Nanobody recognition of a nuclear transport factor 2 family protein

The target was a nuclear transport factor 2 family protein from Bacteroidota, possibly a single domain of it.

Target sequence: MRQVAFFLVAAACASCVNTAGSSSSGNAVRVDSLTSVFVSGWNNKDSAAIMNTIAGNAIVMNDSIIYSGHSAIAANWVSSGVRVLSNIKTTSLIKDSDNKIAYDGGTYTLDLAPPGGPLLKEKGNYNLVWTKQADGSWKLTLIHIEDVTRMPDVP

Starting nanobody: QVQLVESGGGSVQAGGSLRLSCAASGSVSSLQAMGWFRQAPGKEREGVAALNIAMLYTYYADSVKGRFTVSLDNAKNTVYLQMNSLKPEDTALYYCAASSEFADDFLLAEEFDYWGQGTQVTVSA

Computed backbone of the complex, before any changes:
């Protein structure tokens, strides 16, 4: 209830300390929003929306499989993934940004539905890195997925 | 272009095991799937097992589920077919196949662009 009084007192030092006290504030870019747009593109099976989040020089590291650059990522990773991946959920464990780089690291779950195959649940770890582009937009430059585990989805 | 070379065929008694290998060379970075097909004398060629490279999921014909395993050594661009509990009905010429395009059913031969010459598997009663 007296947070306004402490906030006003902290404002007297705010120019020297307030950004240190609110390290996850996201004043320049909201990392949650960057992750949400990327994940929503997958969940909507929207290849164009997914690729719009990805930088021209990006790298996807999916376990031992590496795709480098916009063309390979679109043709080989996104095209294949949108057909079989759904219900992607992330749990962020660490995220931060400055005016050049943003990152989000955590765990995910998803459904994998291979055509004609068994339905599977997948979980793993992710690390997403965005870099601020010359035009001021934020694009993924690293997509890293590892520790992938798959289990039958009980019908 | 992609070249596929099969090896590991041979003769075995029923209940035995064999492992087939298929080494891919050439423009392998464009491949999206690799798989195994077989053709017995007087029968049509049929899909046996396949995998999607990007998402690393697999397909198996019902007749081989639980007995055969397809796997990929990505560093060597080599796909394997481990065949256990072999039956006389498994006797066939086995072909490796690869595709540069995504397909909804990788047990269909028309989805594959590149083919090996085949390796014979013979299972005696």

The site combined a helical stretch from A75 to V84, strand residues including N62, I65, L112, L120 and R150, and a loop of prolines and glycines from P114 to P118. Numbering runs sequentially along each chain, not by an antibody scheme. All structures and effects on binding described here were computed, and none was measured in a laboratory. Each round made one or more swaps in the parent, the best nanobody up to that point.

1. Y57T replaced a CDR2 tyrosine that lay against target V84, L112, P114 and P115. Predicted affinity decreased sharply. The variant could not be placed reliably, perhaps because threonine was too short to cover this nonpolar patch.

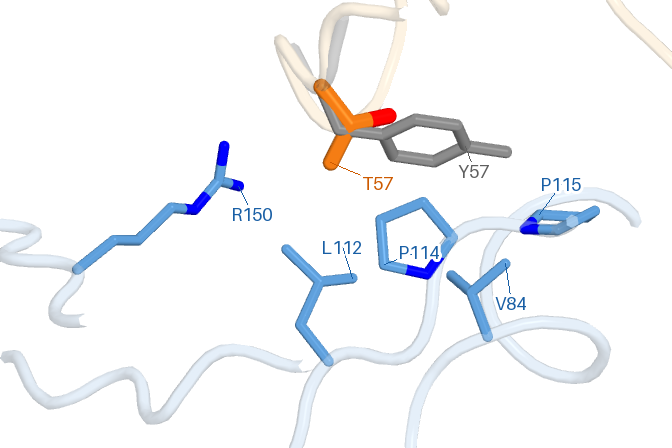
Y57T laid onto the parent's pose, with the old side chain gray, the new one orange and target V84, L112, P114 and P115 blue. Throughout, dashed lines are the polar contacts of just the one model drawn; the discussion ignores those that don't recur across predictions.

2. N52L+I53V changed an asparagine hydrogen-bonded to target S80 and an isoleucine that grazed target I65 and Y67. The pair outperformed the parent in silico and was carried forward. Both new side chains made only light contact, but binder M55 gained target L112, and binder Y57 traded target V84 and P115 for L120. CDR2 may have settled more favorably, though neither swap could be credited alone.

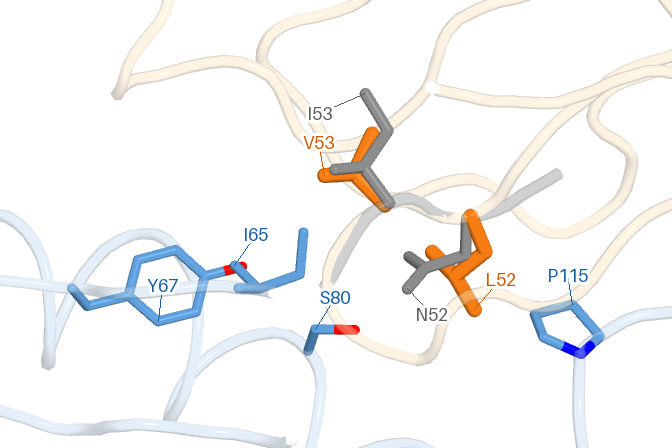
N52L+I53V with target I65, Y67, S80 and P115.

3. F106Y added a hydroxyl to a CDR3 ring resting on target P115. Predicted affinity held level, and the parent stayed. Tyrosine kept the proline contact, suggesting that either ring served, while a new backbone hydrogen bond between binder D104 and target G116 brought no evident benefit.

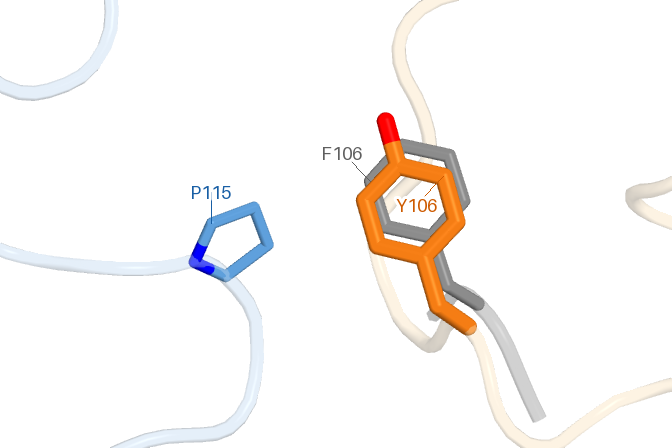
F106Y beside target P115.

4. Y57R+F102Y altered two rings, the first touching target P114 and L120, the second target S80, R83, V84 and P115. A large predicted loss followed, with no dependable pose. A charge on the nonpolar patch was a plausible cause, but the added hydroxyl could also have contributed.

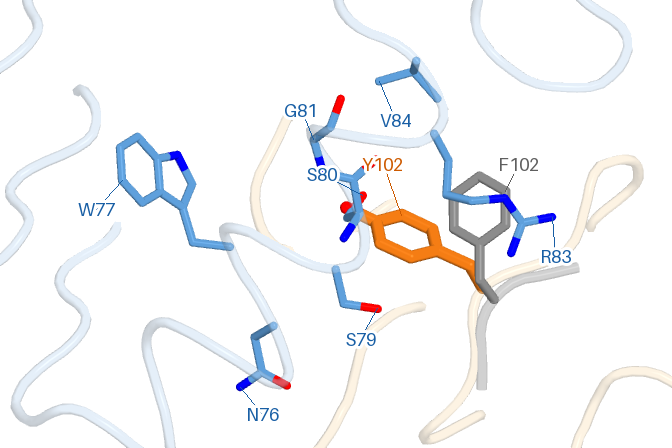
F102Y laid onto the parent's pose, near target S80, R83 and V84.

5. L52G removed a side chain that only brushed target S80 and P115. The variant underperformed badly in silico. Glycine made no lasting contact, and binder M55 lost target V84 and L112, although binder Q32 gained a hydrogen bond to target S80. Leucine probably supported the shape of CDR2 in a way that flexible glycine could not.

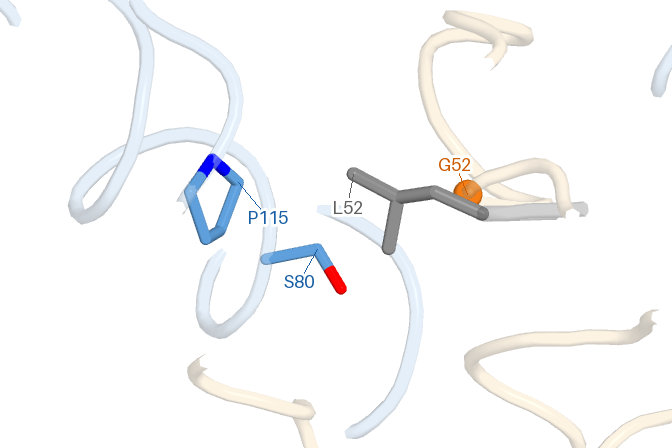
L52G with target S80 and P115.

6. Y59F took the hydroxyl from a tyrosine that leaned on target P115 and hydrogen-bonded to its backbone. Predicted binding was about the same, and the swap was not kept. Phenylalanine met target P114, G116 and G117, while binder Y57 gained target L112 and a bond to the P118 backbone. These contacts may have offset the lost bond.

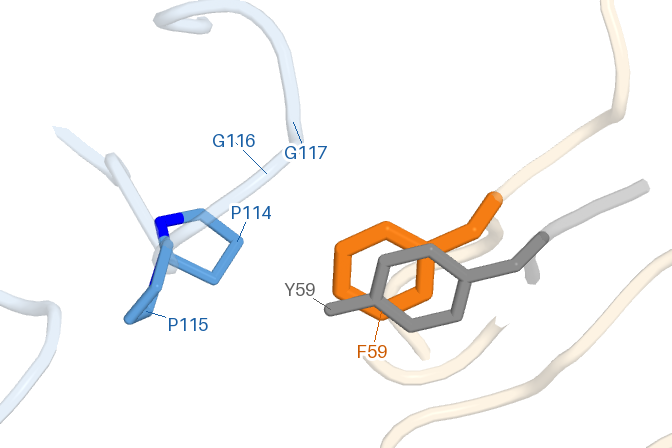
Y59F along target P114 to G117.

7. D104N neutralized a CDR3 aspartate at the fringe of target P115 and G116. There was neither a predicted gain nor a loss, so the parent stood. Asparagine made the same faint contacts, suggesting that the charge mattered little.

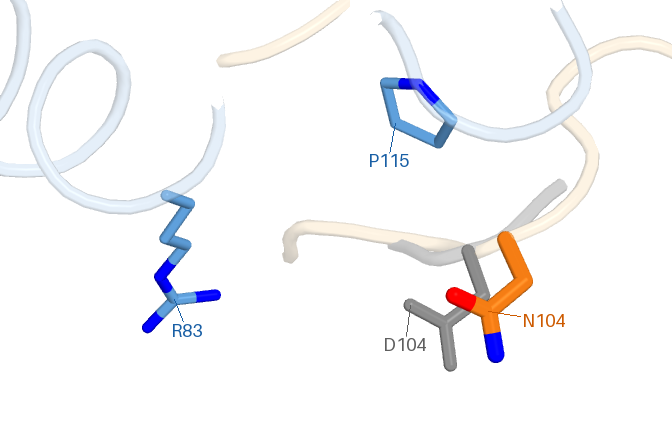
D104N with target R83 and P115.

8. A103L enlarged a CDR3 residue in glancing contact with target P115. Predicted affinity increased, and the variant became the parent. Leucine still only skimmed the proline, while binder Q32 gained a hydrogen bond to target S80. The contacts did not clearly explain the improvement.

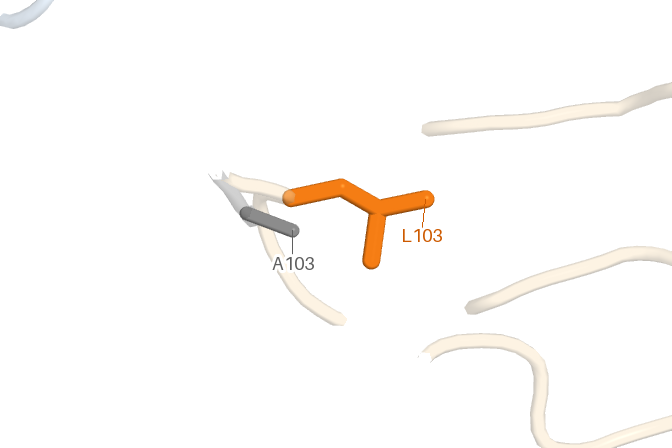
A103L, with no target residue near enough to be drawn.

9. Q32N shortened a CDR1 amide hydrogen-bonded to target S80 and the A75 backbone. The variant matched the parent in silico and was set aside. Only the S80 bond survived, so the bond to A75 appeared dispensable.

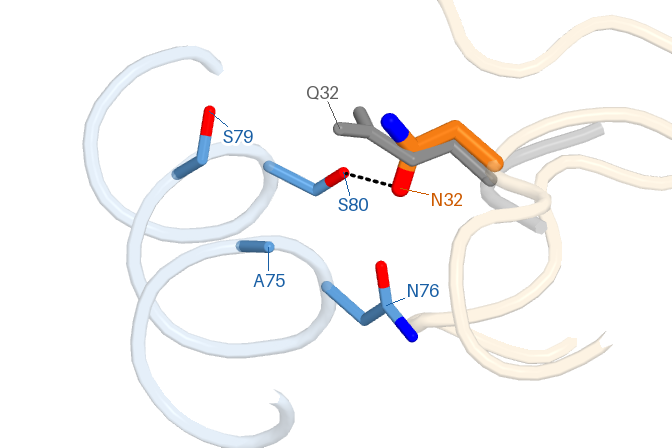
Q32N with target A75, N76, S79 and S80.

10. Y57L+D104N replaced the tyrosine on target P114 and L120 and the aspartate now grazing target R83 and P115. Predicted affinity decreased steeply. Leucine held only P114, and asparagine remained peripheral; binder M55 lost target L112, and binder Y59 lost its packing against target P115. Since D104N had been neutral in an earlier parent, the missing ring was the likelier cause.

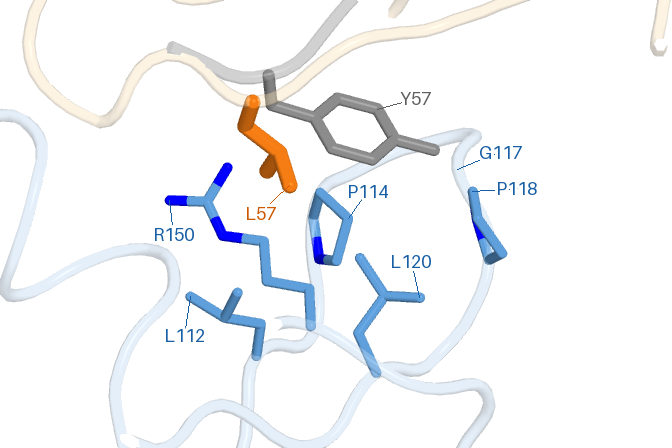
Y57L among target L112, P114, P118 and L120.

11. Y57F removed just the hydroxyl from the ring on target P114 and L120. The result was a predicted loss. Phenylalanine kept both contacts and added target G117 and P118, so the hydroxyl seemed to contribute something the contacts did not reveal.

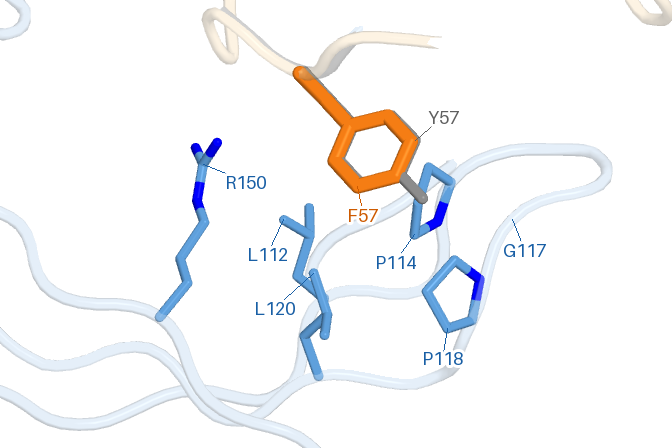
Y57F with target P114, G117, P118 and L120.

12. F106G deleted a CDR3 ring that covered target P115. It underperformed the parent by a wide margin in silico. Glycine had no persistent contact, and binder M55 exchanged target L112 for G81. Aromatic faces pack well against proline, and losing that pairing probably drove the decline.

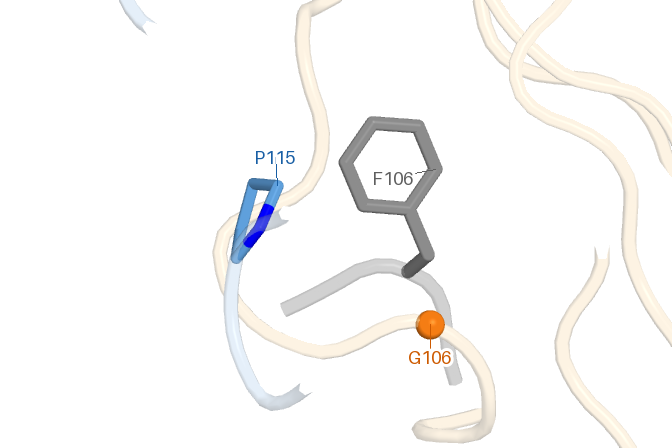
F106G beside target P115.

13. Y57W put a larger ring in place of the tyrosine against target P114 and L120. The predicted loss was large. Tryptophan retained both partners and reached target P118, so lost contacts were not the explanation; its shape may have suited the loop poorly.

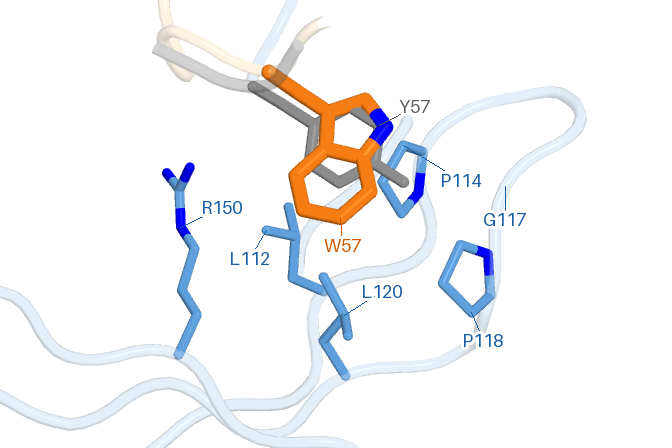
Y57W with target P114, P118 and L120.

14. D104Y replaced the aspartate lightly touching target R83 and P115. Predicted affinity decreased greatly. Tyrosine hydrogen-bonded to R83 and lay on P115, but binder F106 lost that proline and binder L72 lost target I65. The new ring may have displaced more valuable contacts.

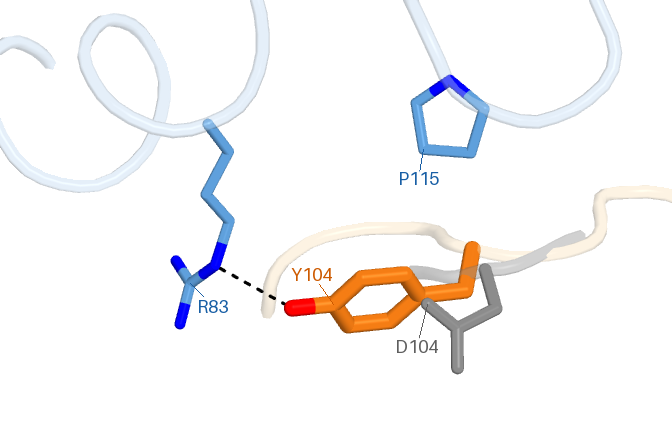
D104Y with target R83 and P115.

15. Y57F+Y59T changed both CDR2 tyrosines, one on target P114 and L120, the other on target P115. The pair underperformed severely in silico and gave no trustworthy pose. Y57F alone had cost less, which suggested that the ring at binder position 59 also mattered.

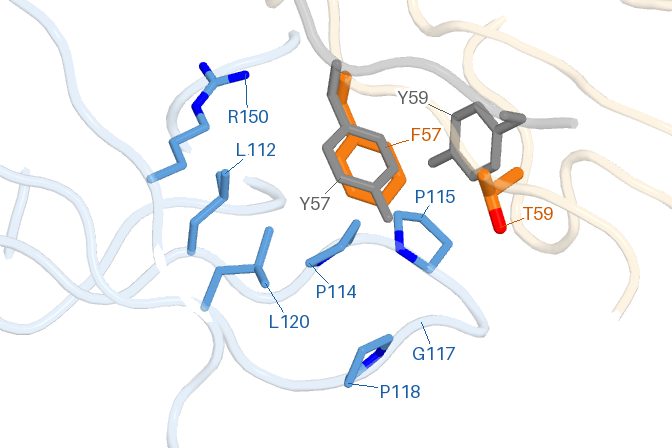
Y57F+Y59T with target P114, P115, P118 and L120.

16. V28I lengthened a CDR1 valine that had no stable contact with the target. It brought a predicted gain and was carried forward. Isoleucine just reached target I65, while binder S29 gained a hydrogen bond to the target I66 backbone and packing against Y67. Binder L56 also met target D63, and binder Q32 released target S80. The benefit probably came from seating CDR1 against the strand.

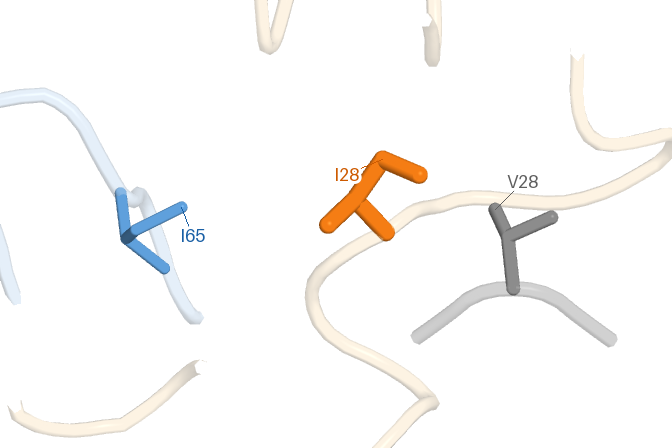
V28I near target I65, with the old binder laid onto the new pose.

17. A54M extended a CDR2 alanine whose backbone hydrogen-bonded to target N62. Predicted affinity decreased. Methionine preserved the bond and added packing against target W77, S80 and G81. These contacts did not explain the loss, though crowding beside the helix was possible.

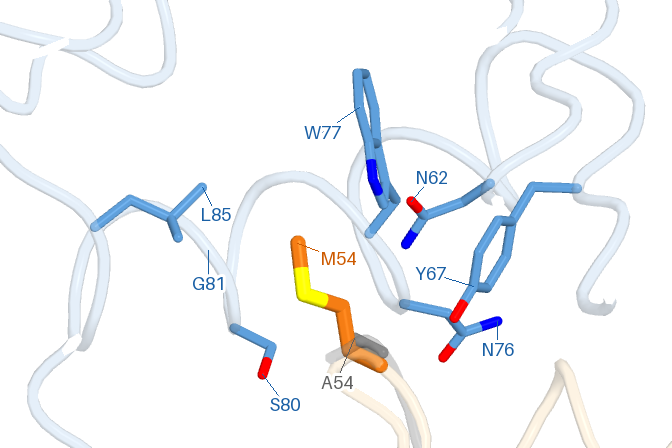
A54M with target N62, W77, S80 and G81.

18. M55W+Y57W replaced the methionine on target V84, L85 and L112 and the tyrosine on target P114 and L120. The variant underperformed in silico. Binder W55 kept its partners and added target W77, S80 and G81, and binder W57 added target P118, but binder L56 lost target D63. The loss was smaller than for Y57W alone, hinting at compensation by M55W, although the parents differed.

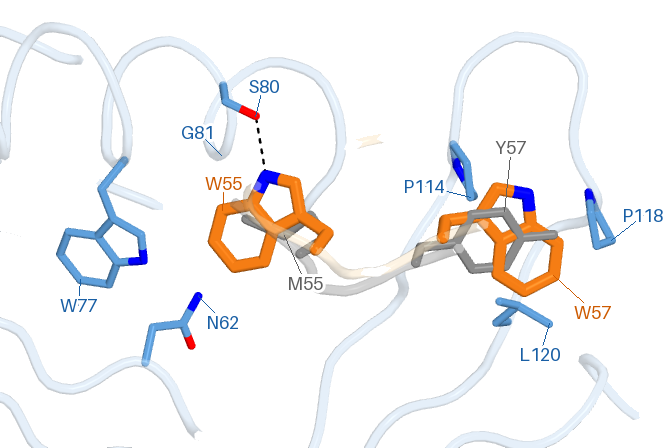
M55W+Y57W with target W77, S80, G81, P114, P118 and L120.

The best design carried V28I+N52L+I53V+A103L. It far outperformed the starting nanobody in silico, and its interface was predicted with confidence.

Final nanobody: QVQLVESGGGSVQAGGSLRLSCAASGSISSLQAMGWFRQAPGKEREGVAALLVAMLYTYYADSVKGRFTVSLDNAKNTVYLQMNSLKPEDTALYYCAASSEFLDDFLLAEEFDYWGQGTQVTVSA

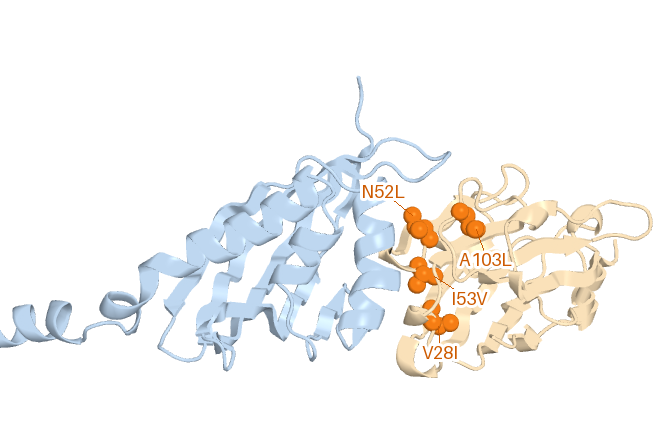
The final complex, with the target pale blue, the binder pale orange and side chains that differ from the start as orange spheres.

The predictions favored aromatic rings around the target's proline-rich loop: tyrosine at binder position 57, and tyrosine or phenylalanine at 59 and 106. Binder F102, never changed alone, bridged that loop and the helix. Binder M55 covered target V84, L85 and L112, while the backbone of binder residues 54 to 56 hydrogen-bonded to target N62 and R150. Either amide served at binder position 32.

Around this core, the predictions favored aliphatic binder residues with little direct contact: isoleucine at 28, leucine at 103, and leucine at 52 together with valine at 53. They disfavored every tested replacement of Y57, glycine at 52 or 106, methionine at 54 and tyrosine at 104, even where the new side chain touched more of the target.